The target is the UPF0237 protein CME06_16130 from the FCB group, or one domain of it: MSHRVIITALGRNAPGIASGVTGALADVGADILDMSQTLLGDFFTMIIVADLSTATIDFGMVQEHLADRGVELGVRIVAQHEDVFRYMHRI

The starting binder is an antibody Fv: VH: EVQLQESGPGLVQPSQSLSITCTVSGFPLSLSRIHWVRQSPGKGLEWLGVIDYDGDTYYNAAFISRLSISKDNSKSQVFFKMNSLQTNDTAIYFCVRITLSNGPNNYWGQGTLVTVSA VL: DVLMTQTPLSLPVSLGDQASISCRSSQTLENIFVDVQLEWYLQKPGQSPKLLIYKASTRFSGVPDRFSGSGSGTDFTLKISRVEAADLGVYYCFQLQYLPSTFGGGTKLEIK

Folding the sequences together gives this model.
């Protein structure tokens, strides 16, 4: 459970965005636990909960890869470790 | 330390094929995009193509009929092959790692000179 | 394909002059969700290209502050406030927003 990450993706909707985002997670060996996608007009939004315990690289490299795939897709992709939200919530 | 190093033949005769190997270190090739760029006296810098994270390739339209890029992630090597060389293909060829995130990690190889001469 | 039109092709200057180089794309490079992927390079003979500016306006580490990039949409500019001998060479703009990625035609900065 300590290896959970929250991925958010935001961009203009276009064909192939959802598969592009999930493909980027597959590239790093991440296991998707849950996801929610919303289309609001022309905008694409997605939230993914993923497990990185099987990931092939460290978290910093995961963040870099996701951001780079995001630029290619025209989508802002941000990954944050779940523990960051737990720490902030307790304050 | 991130490094890219091109290894090519130096001299090639017209109509022959060019093969260049780019050996990389300091980063996982399986999660990188590797671009190929050449510099010639007549045309300056030309982008030739890219191999993506999963092995997909995209080529400059002017070269697509004679250019092939492949890689071997386990050897950290990218392979550039261009067929049917002519004298105007004389250039310095570079492999380049480019990242598009919040900071530039654009790493260029030293380049390898390829001369096409009868 | 995105065509990058760079002007002028040759820019003769005296040392200490301001220099201005223009780069125009055939379609917008703007996206409200990701930073623009427009770069400026300097290449001197016998050397690999050196990154000066990325994301249209951000100086790369170690680049003097006399270099500045600006622009948005389809129009981008590189300015050099006081040209030094070390600044002579060929300047290229480069877009990475779309595949195929494309260089501008180059601008040779030279002594008049």
């Amino acid at each position: 459970m300590s290896h959970r990450v929250i991925i958010t993706a935001l961009g203009r909707n276009a064909p192939g965005i959802a598969s592009g985002v999930t493909g980027a997670l597959a590239d790093v060996g991440a296991d998707i636990l849950d996801m929610s996608q919303t289309l609001l007009g022309d905008f694409f939004t997605m939230i993914i909960v993923a497990d990185l315990s099987t990931a092939t690289i460290d978290f910093g490299m995961v963040q870099e890869h996701l951001a780079d795939r995001g630029v290619e897709l025209g989508v802002r992709i941000v990954a944050q470790h779940e523990d960051v939200f737990r720490y902030m919530h307790r304050i | 330390e991130v490094q890219l190093q091109e290894s090519g033949p130096g001299l090639v005769q017209p109509s022959q094929s060019l093969s260049i190997t780019c050996t990389v270190s300091g980063f996982p090739l399986s999660l990188s995009r590797i671009h190929w760029v050449r510099q010639s006296p007549g045309k300056g810098l030309e982008w030739l193509g890219v191999i993506d994270y999963d092995g997909d390739t995209y080529y400059n339209a002017a070269f697509i009929s004679r250019l092939s890029i492949s890689k071997d992630n386990s050897k950290s090597q990218v392979f550039f092959k261009m067929n049917s060389l002519q004298t105007n293909d004389t250039a310095i060829y570079f492999c380049v790692r480019i990242t598009l995130s919040n900071g530039p990690n654009n790493y260029w190889g030293q380049g390898t000179l390829v001369t096409v001469s009868a | 394909d995105v065509l990058m039109t760079q002007t002028p092709l040759s820019l003769p200057v005296s040392l200490g002059d301001q220099a201005s180089i223009s780069c125009r794309s055939s379609q917008t490079l703007e996206n409200i969700f990701v930073d623009v992927q427009l770069e400026w390079y300097l290449q001197k003979p016998g050397q690999s290209p050196k990154l000066l500016i990325y994301k249209a306006s951000t100086r790369f580490s170690g680049v003097p502050d006399r270099f500045s990039g600006s622009g948005s949409g389809t129009d981008f500019t590189l300015k050099i406030s006081r040209v030094e001998a070390a600044d002579l060479g060929v300047y290229y703009c480069f877009q990475l927003q779309y595949l195929p990625s494309t260089f501008g035609g180059g601008t040779k900065l030279e002594i008049k």

The site combines a charged helical surface (target Asp27, Glu64, Asp68, Arg69 and Glu72), hydrophobic patches around Ile57 and Val71, and strands bearing Arg12, Phe43 and Arg76. All structures and effects on binding are computed predictions, not measurements. Numbering is sequential along each chain.

The first variant is heavy-chain L100W + light-chain Q37I. Heavy-chain Leu100 (CDR-H3) and light-chain Gln37 (CDR-L1) both rest against target Val71, and Leu100 makes a backbone hydrogen bond to target Asp68. Predicted binding with this pair worsens. Neither new residue can be placed reliably. The bulky tryptophan may crowd the site, but neither substitution is tested alone.

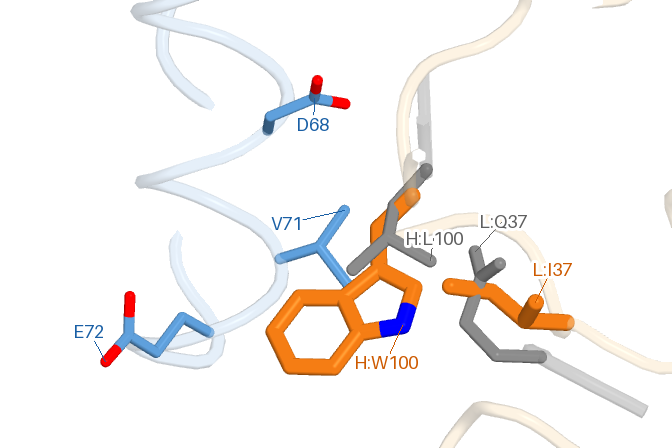
Heavy-chain L100W + light-chain Q37I, with old side chains in gray, new ones in orange and target Asp68, Val71 and Glu72 in blue. Only one of the repeated predictions is pictured each time, with dashes for its possible hydrogen bonds; only those that persist from model to model count as bonds in the text.

Heavy-chain L100A + light-chain I32T replaces the same leucine and a CDR-L1 isoleucine that grazes target Phe43. If these are introduced, binding is expected to stay about the same, and the starting design remains the incumbent. Heavy-chain Ala100 keeps the backbone bond and the contact with target Val71, suggesting that leucine's bulk is dispensable. Light-chain Thr32 finds no lasting partner.

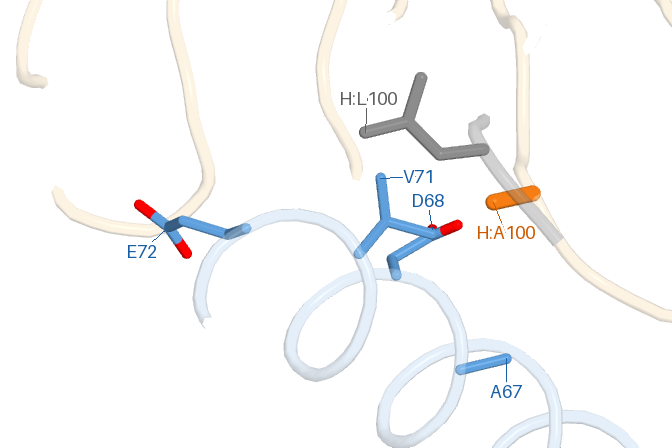
Heavy-chain L100A beside target Ala67, Asp68, Val71 and Glu72.

The next variant is heavy-chain R33S + Y53H + D56S + light-chain V36A. Heavy-chain Arg33 (CDR-H1) forms a salt bridge with target Glu72, and Tyr53 (CDR-H2) lies against target His65 and Arg69; the other two residues have no stable contact. The set is predicted to underperform the incumbent. Heavy-chain His53 adds a hydrogen bond to target Asp27, but Ser33 only brushes target Glu72. The lost salt bridge is one possible cause.

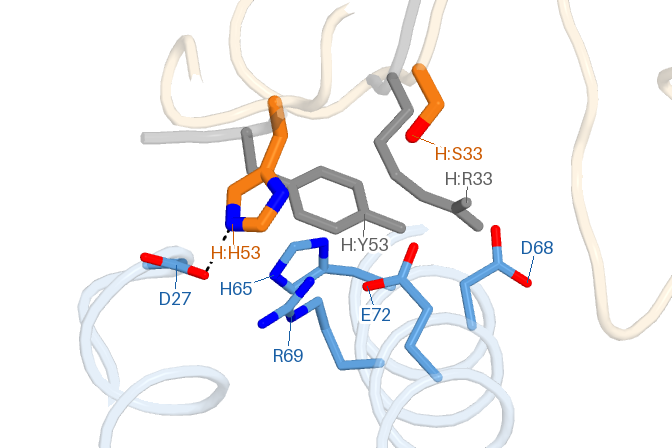
Heavy-chain R33S + Y53H with target Asp27, His65, Arg69 and Glu72.

Heavy-chain Y53H + T99S pairs that tyrosine substitution with one in CDR-H3, where Thr99 lightly touches target Glu64 and Asp68. The computed effect on binding is positive, and this variant becomes the incumbent. Heavy-chain His53 hydrogen-bonds to target Asp27 while staying against His65. Heavy-chain Ser99 hydrogen-bonds to target Asp68, which also gains a salt bridge from heavy-chain Arg33. These donors plausibly suit the acidic surface, though their contributions cannot be separated.

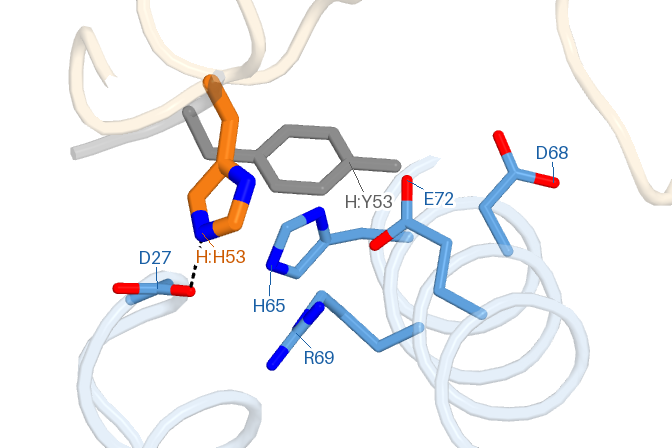
Heavy-chain Y53H near target Asp27, His65, Asp68 and Arg69.

In heavy-chain S101L + light-chain N31T, the outgoing CDR-H3 serine contacts target Ala67 and hydrogen-bonds to Asp68 through both backbone and side chain. The CDR-L1 asparagine skims target Gly74. Predicted binding after the change is tentatively reduced. Heavy-chain Leu101 lies against target Gln63, Glu64 and Ala67 without bonding to Asp68, and this nonpolar contact probably fails to replace the hydrogen bonds.

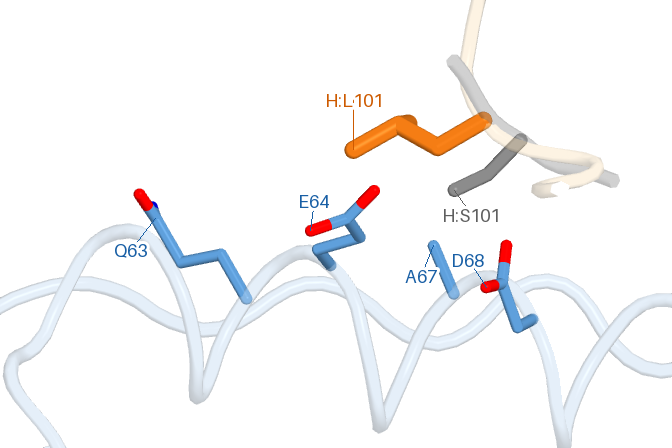
Heavy-chain S101L with target Gln63, Glu64, Ala67 and Asp68.

Light-chain I32E alters only the isoleucine at the edge of target Phe43. Modelled binding with I32E improves, and the substitution is carried forward. The glutamate forms a salt bridge with target Arg12, so the likely gain is a charge pair in place of a marginal hydrophobic contact.

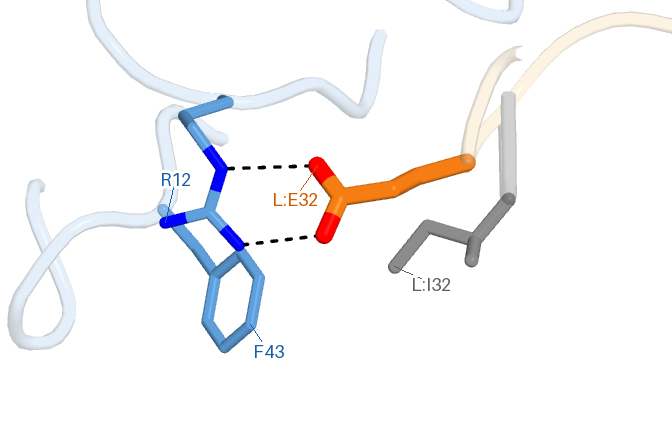
Light-chain I32E beside target Arg12 and Phe43.

Heavy-chain L31M + R33K + R97Q + light-chain E32Y spans three loops. Heavy-chain Leu31 (CDR-H1) sits among target Asp27, Val28, Ile57 and His65. Salt bridges join heavy-chain Arg33 to target Asp68 and Glu72, heavy-chain Arg97 (CDR-H3) to target Glu64, and light-chain Glu32 to target Arg12. In the prediction, this set falls behind the incumbent. The methionine retains only target Ile57 and His65, the lysine only Glu72, and the glutamine and tyrosine engage nothing consistently. The losses probably add up.

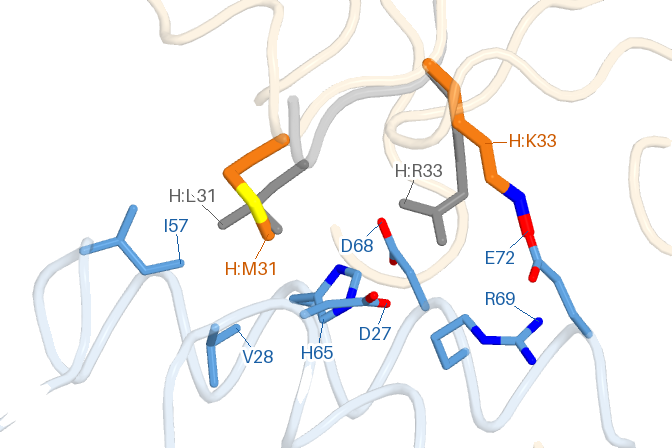
Heavy-chain L31M + R33K with target Asp27, Val28, Ile57, His65, Asp68 and Glu72.

Heavy-chain Y58S removes a CDR-H2 aromatic ring that has no persistent target contact. Its predicted effect on binding is neutral, and it is not retained. The serine is equally unengaged, consistent with a position outside the interface.

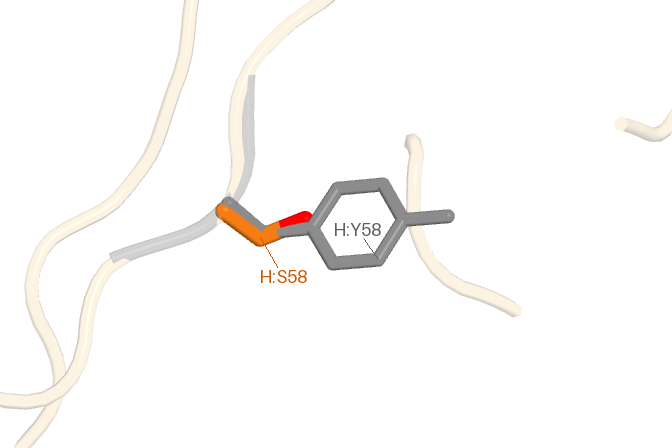
Heavy-chain Y58S, with no target residue close enough to be drawn.

Heavy-chain R33D + P104E reverses the charge of Arg33, which pairs with target Asp68 and Glu72 but lies near the positive Arg69. Pro104, in CDR-H3, has no regular partner. Computed binding after these substitutions is tentatively improved, and both join the incumbent. Heavy-chain Asp33 now forms a salt bridge with target Arg69, which also gains a hydrogen bond to heavy-chain His53. Engaging Arg69 may outweigh the new repulsion from target Glu72. Heavy-chain Glu104 makes no stable contact, although a contribution from it cannot be excluded.

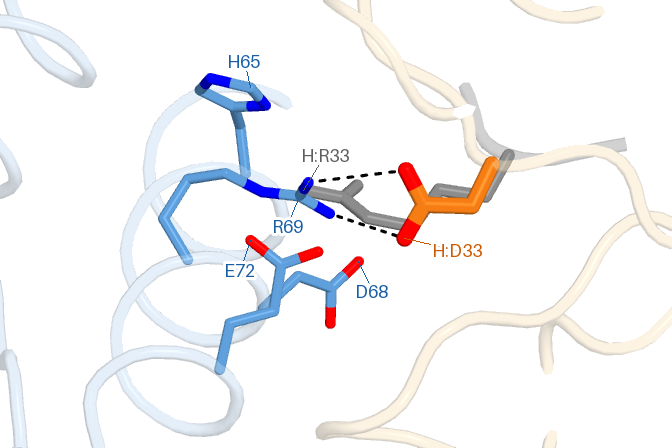
Heavy-chain R33D among target His65, Asp68, Arg69 and Glu72.

Heavy-chain L31P + D33N + light-chain F33Y + V34P alters both CDR1 loops. Heavy-chain Leu31 touches target Asp27, Ile57 and His65, and heavy-chain Asp33 pairs with target Arg69. Light-chain Phe33 covers target Leu10, Gly11, Arg12 and Phe43, while light-chain Val34 meets target Val71, Gly74 and Val75. Predicted binding with this set worsens sharply. No reliable bound arrangement emerges, so contacts cannot explain the result, though the prolines may distort the loops.

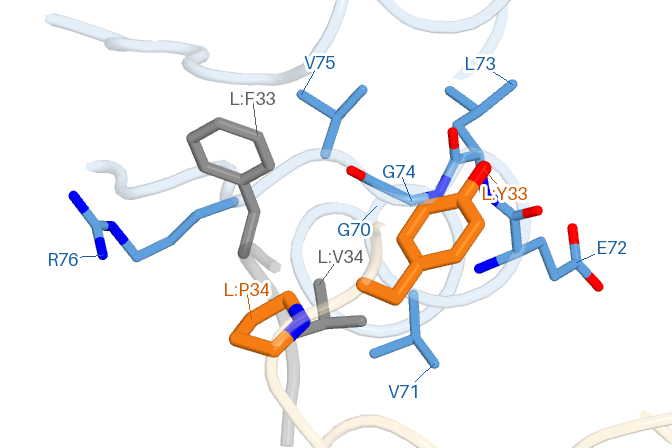
Light-chain F33Y + V34P laid onto the earlier design's pose, with target residues Gly70 through Arg76.

Heavy-chain S99I + light-chain V34L enlarges that valine and the serine that now hydrogen-bonds to target Glu64 and Asp68. If both are introduced, binding is expected to weaken greatly. The bound arrangement is again uncertain. Isoleucine has no hydroxyl to offer the acidic helix, and leucine may be too large beside target Val71; either could be responsible.

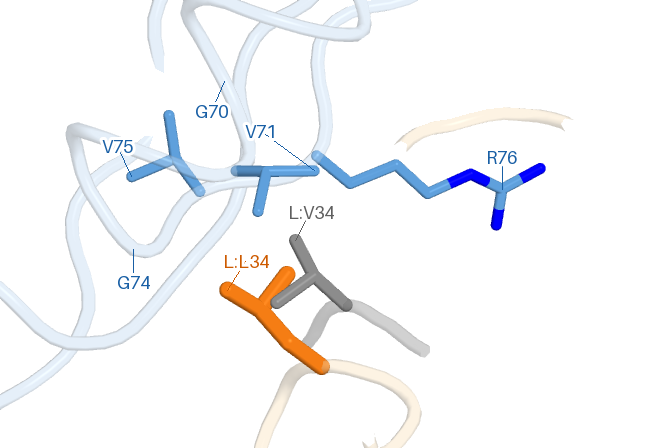
Light-chain V34L near target Val71, Gly74 and Val75.

In heavy-chain D56S + L100K + light-chain L96N + Q97L, only heavy-chain Leu100 starts with stable contacts, to target Asp68 and Val71. The light-chain positions lie in CDR-L3. The set is predicted to outperform the incumbent and replaces it. Heavy-chain Lys100 keeps the leucine's contacts and adds a salt bridge to target Glu72. Light-chain Leu97 just reaches target Val71, and the other two remain unengaged. Lysine, with its hydrocarbon stem and charged tip, seems well suited here, but its effect is not isolated.

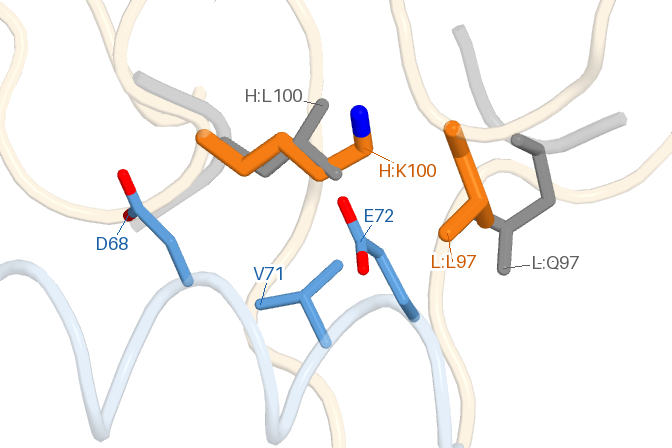
Heavy-chain L100K + light-chain Q97L with target Asp68, Val71 and Glu72.

Heavy-chain D52N + light-chain E32I removes two acids: the CDR-H2 aspartate close to the like-charged target Glu72, and the glutamate paired with target Arg12. Predicted binding afterward is tentatively unchanged, so the incumbent stands. Heavy-chain Asn52 has no lasting contact, and light-chain Ile32 makes a backbone hydrogen bond to target Arg76. That bond and the relieved repulsion may offset the lost salt bridge.

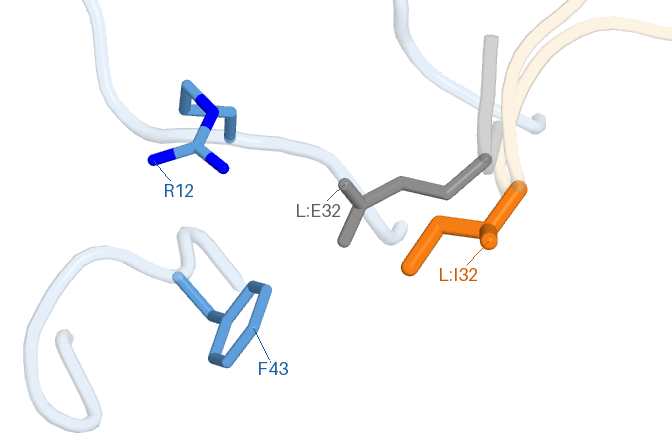
Light-chain E32I beside target Arg12 and Phe43.

Heavy-chain L31V + S101G trims the leucine nestled among target Asp27, Val28, Ile57 and His65, and the serine touching target Ala67 and Asp68. Modelled binding with this pair worsens. The valine reaches only target Ile57 and His65, and the glycine keeps only the backbone bond to target Asp68. Looser packing and the missing hydroxyl are both plausible causes.

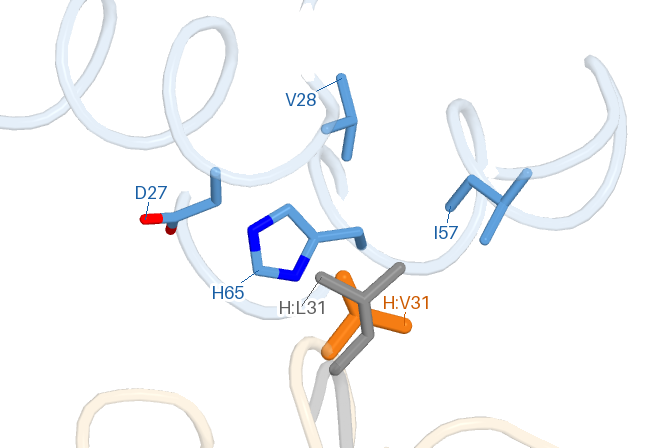
Heavy-chain L31V with target Asp27, Val28, Ile57 and His65.

Heavy-chain H53Y + S99T restores two starting residues. The outgoing histidine hydrogen-bonds to target Asp27 and Arg69, and the serine to target Asp68. The computed effect on binding is neutral, and the incumbent is kept. The tyrosine rests on target His65 and Arg69, while the threonine only skirts Glu64 and Asp68. The contacts do not explain why losing these bonds is tolerated; the pair's earlier advantage may depend on neighboring residues that have since changed.

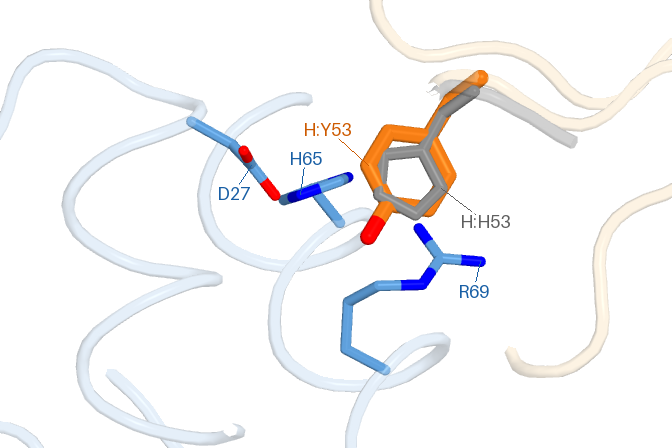
Heavy-chain H53Y near target Asp27, His65 and Arg69.

The best design carries heavy-chain R33D + Y53H + D56S + T99S + L100K + P104E and light-chain I32E + L96N + Q97L. Its interface is modelled with confidence, and it is predicted to bind far better than the starting Fv.

Its sequence is: VH: EVQLQESGPGLVQPSQSLSITCTVSGFPLSLSDIHWVRQSPGKGLEWLGVIDHDGSTYYNAAFISRLSISKDNSKSQVFFKMNSLQTNDTAIYFCVRISKSNGENNYWGQGTLVTVSA VL: DVLMTQTPLSLPVSLGDQASISCRSSQTLENEFVDVQLEWYLQKPGQSPKLLIYKASTRFSGVPDRFSGSGSGTDFTLKISRVEAADLGVYYCFQNLYLPSTFGGGTKLEIK

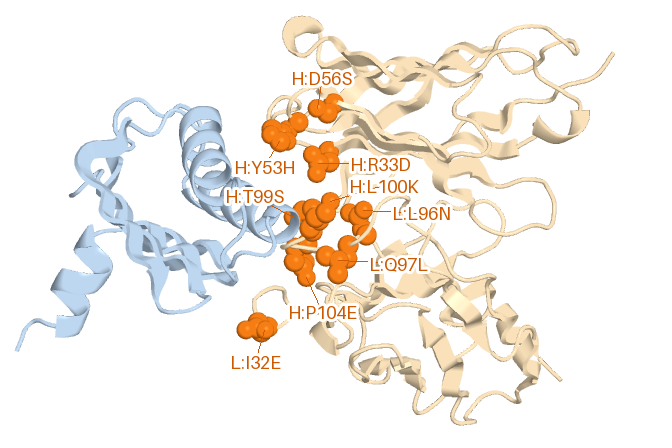
The whole final complex, with the target in pale blue, the binder in pale orange and side chains that differ from the start as orange spheres.

The predictions favor a binder that matches this target's charges locally. On the helix, heavy-chain Arg97 and Lys100 pair with target Glu64 and Glu72, while heavy-chain Asp33 pairs with target Arg69. On the strands, light-chain Glu32 and Asp35 meet target Arg12 and Arg76, with Glu32 the only gain shown by a single substitution. Small hydroxyl side chains suit the surroundings of target Asp68: serine at heavy-chain 101, and serine or threonine at 99. Heavy-chain 53 accepts histidine or tyrosine against target His65. Hydrophobic contact comes from heavy-chain Pro28 on target Met61, heavy-chain Leu31 by target Ile57, light-chain Phe33 by target Phe43 and light-chain Val34 by target Val71.

The predictions disfavor removing salt bridges without compensation, replacing heavy-chain Leu31 or light-chain Val34, and placing isoleucine, tryptophan or leucine at heavy-chain 99, 100 or 101, respectively. Each caution rests on combined substitutions, and both of the largest predicted losses include a change at light-chain Val34.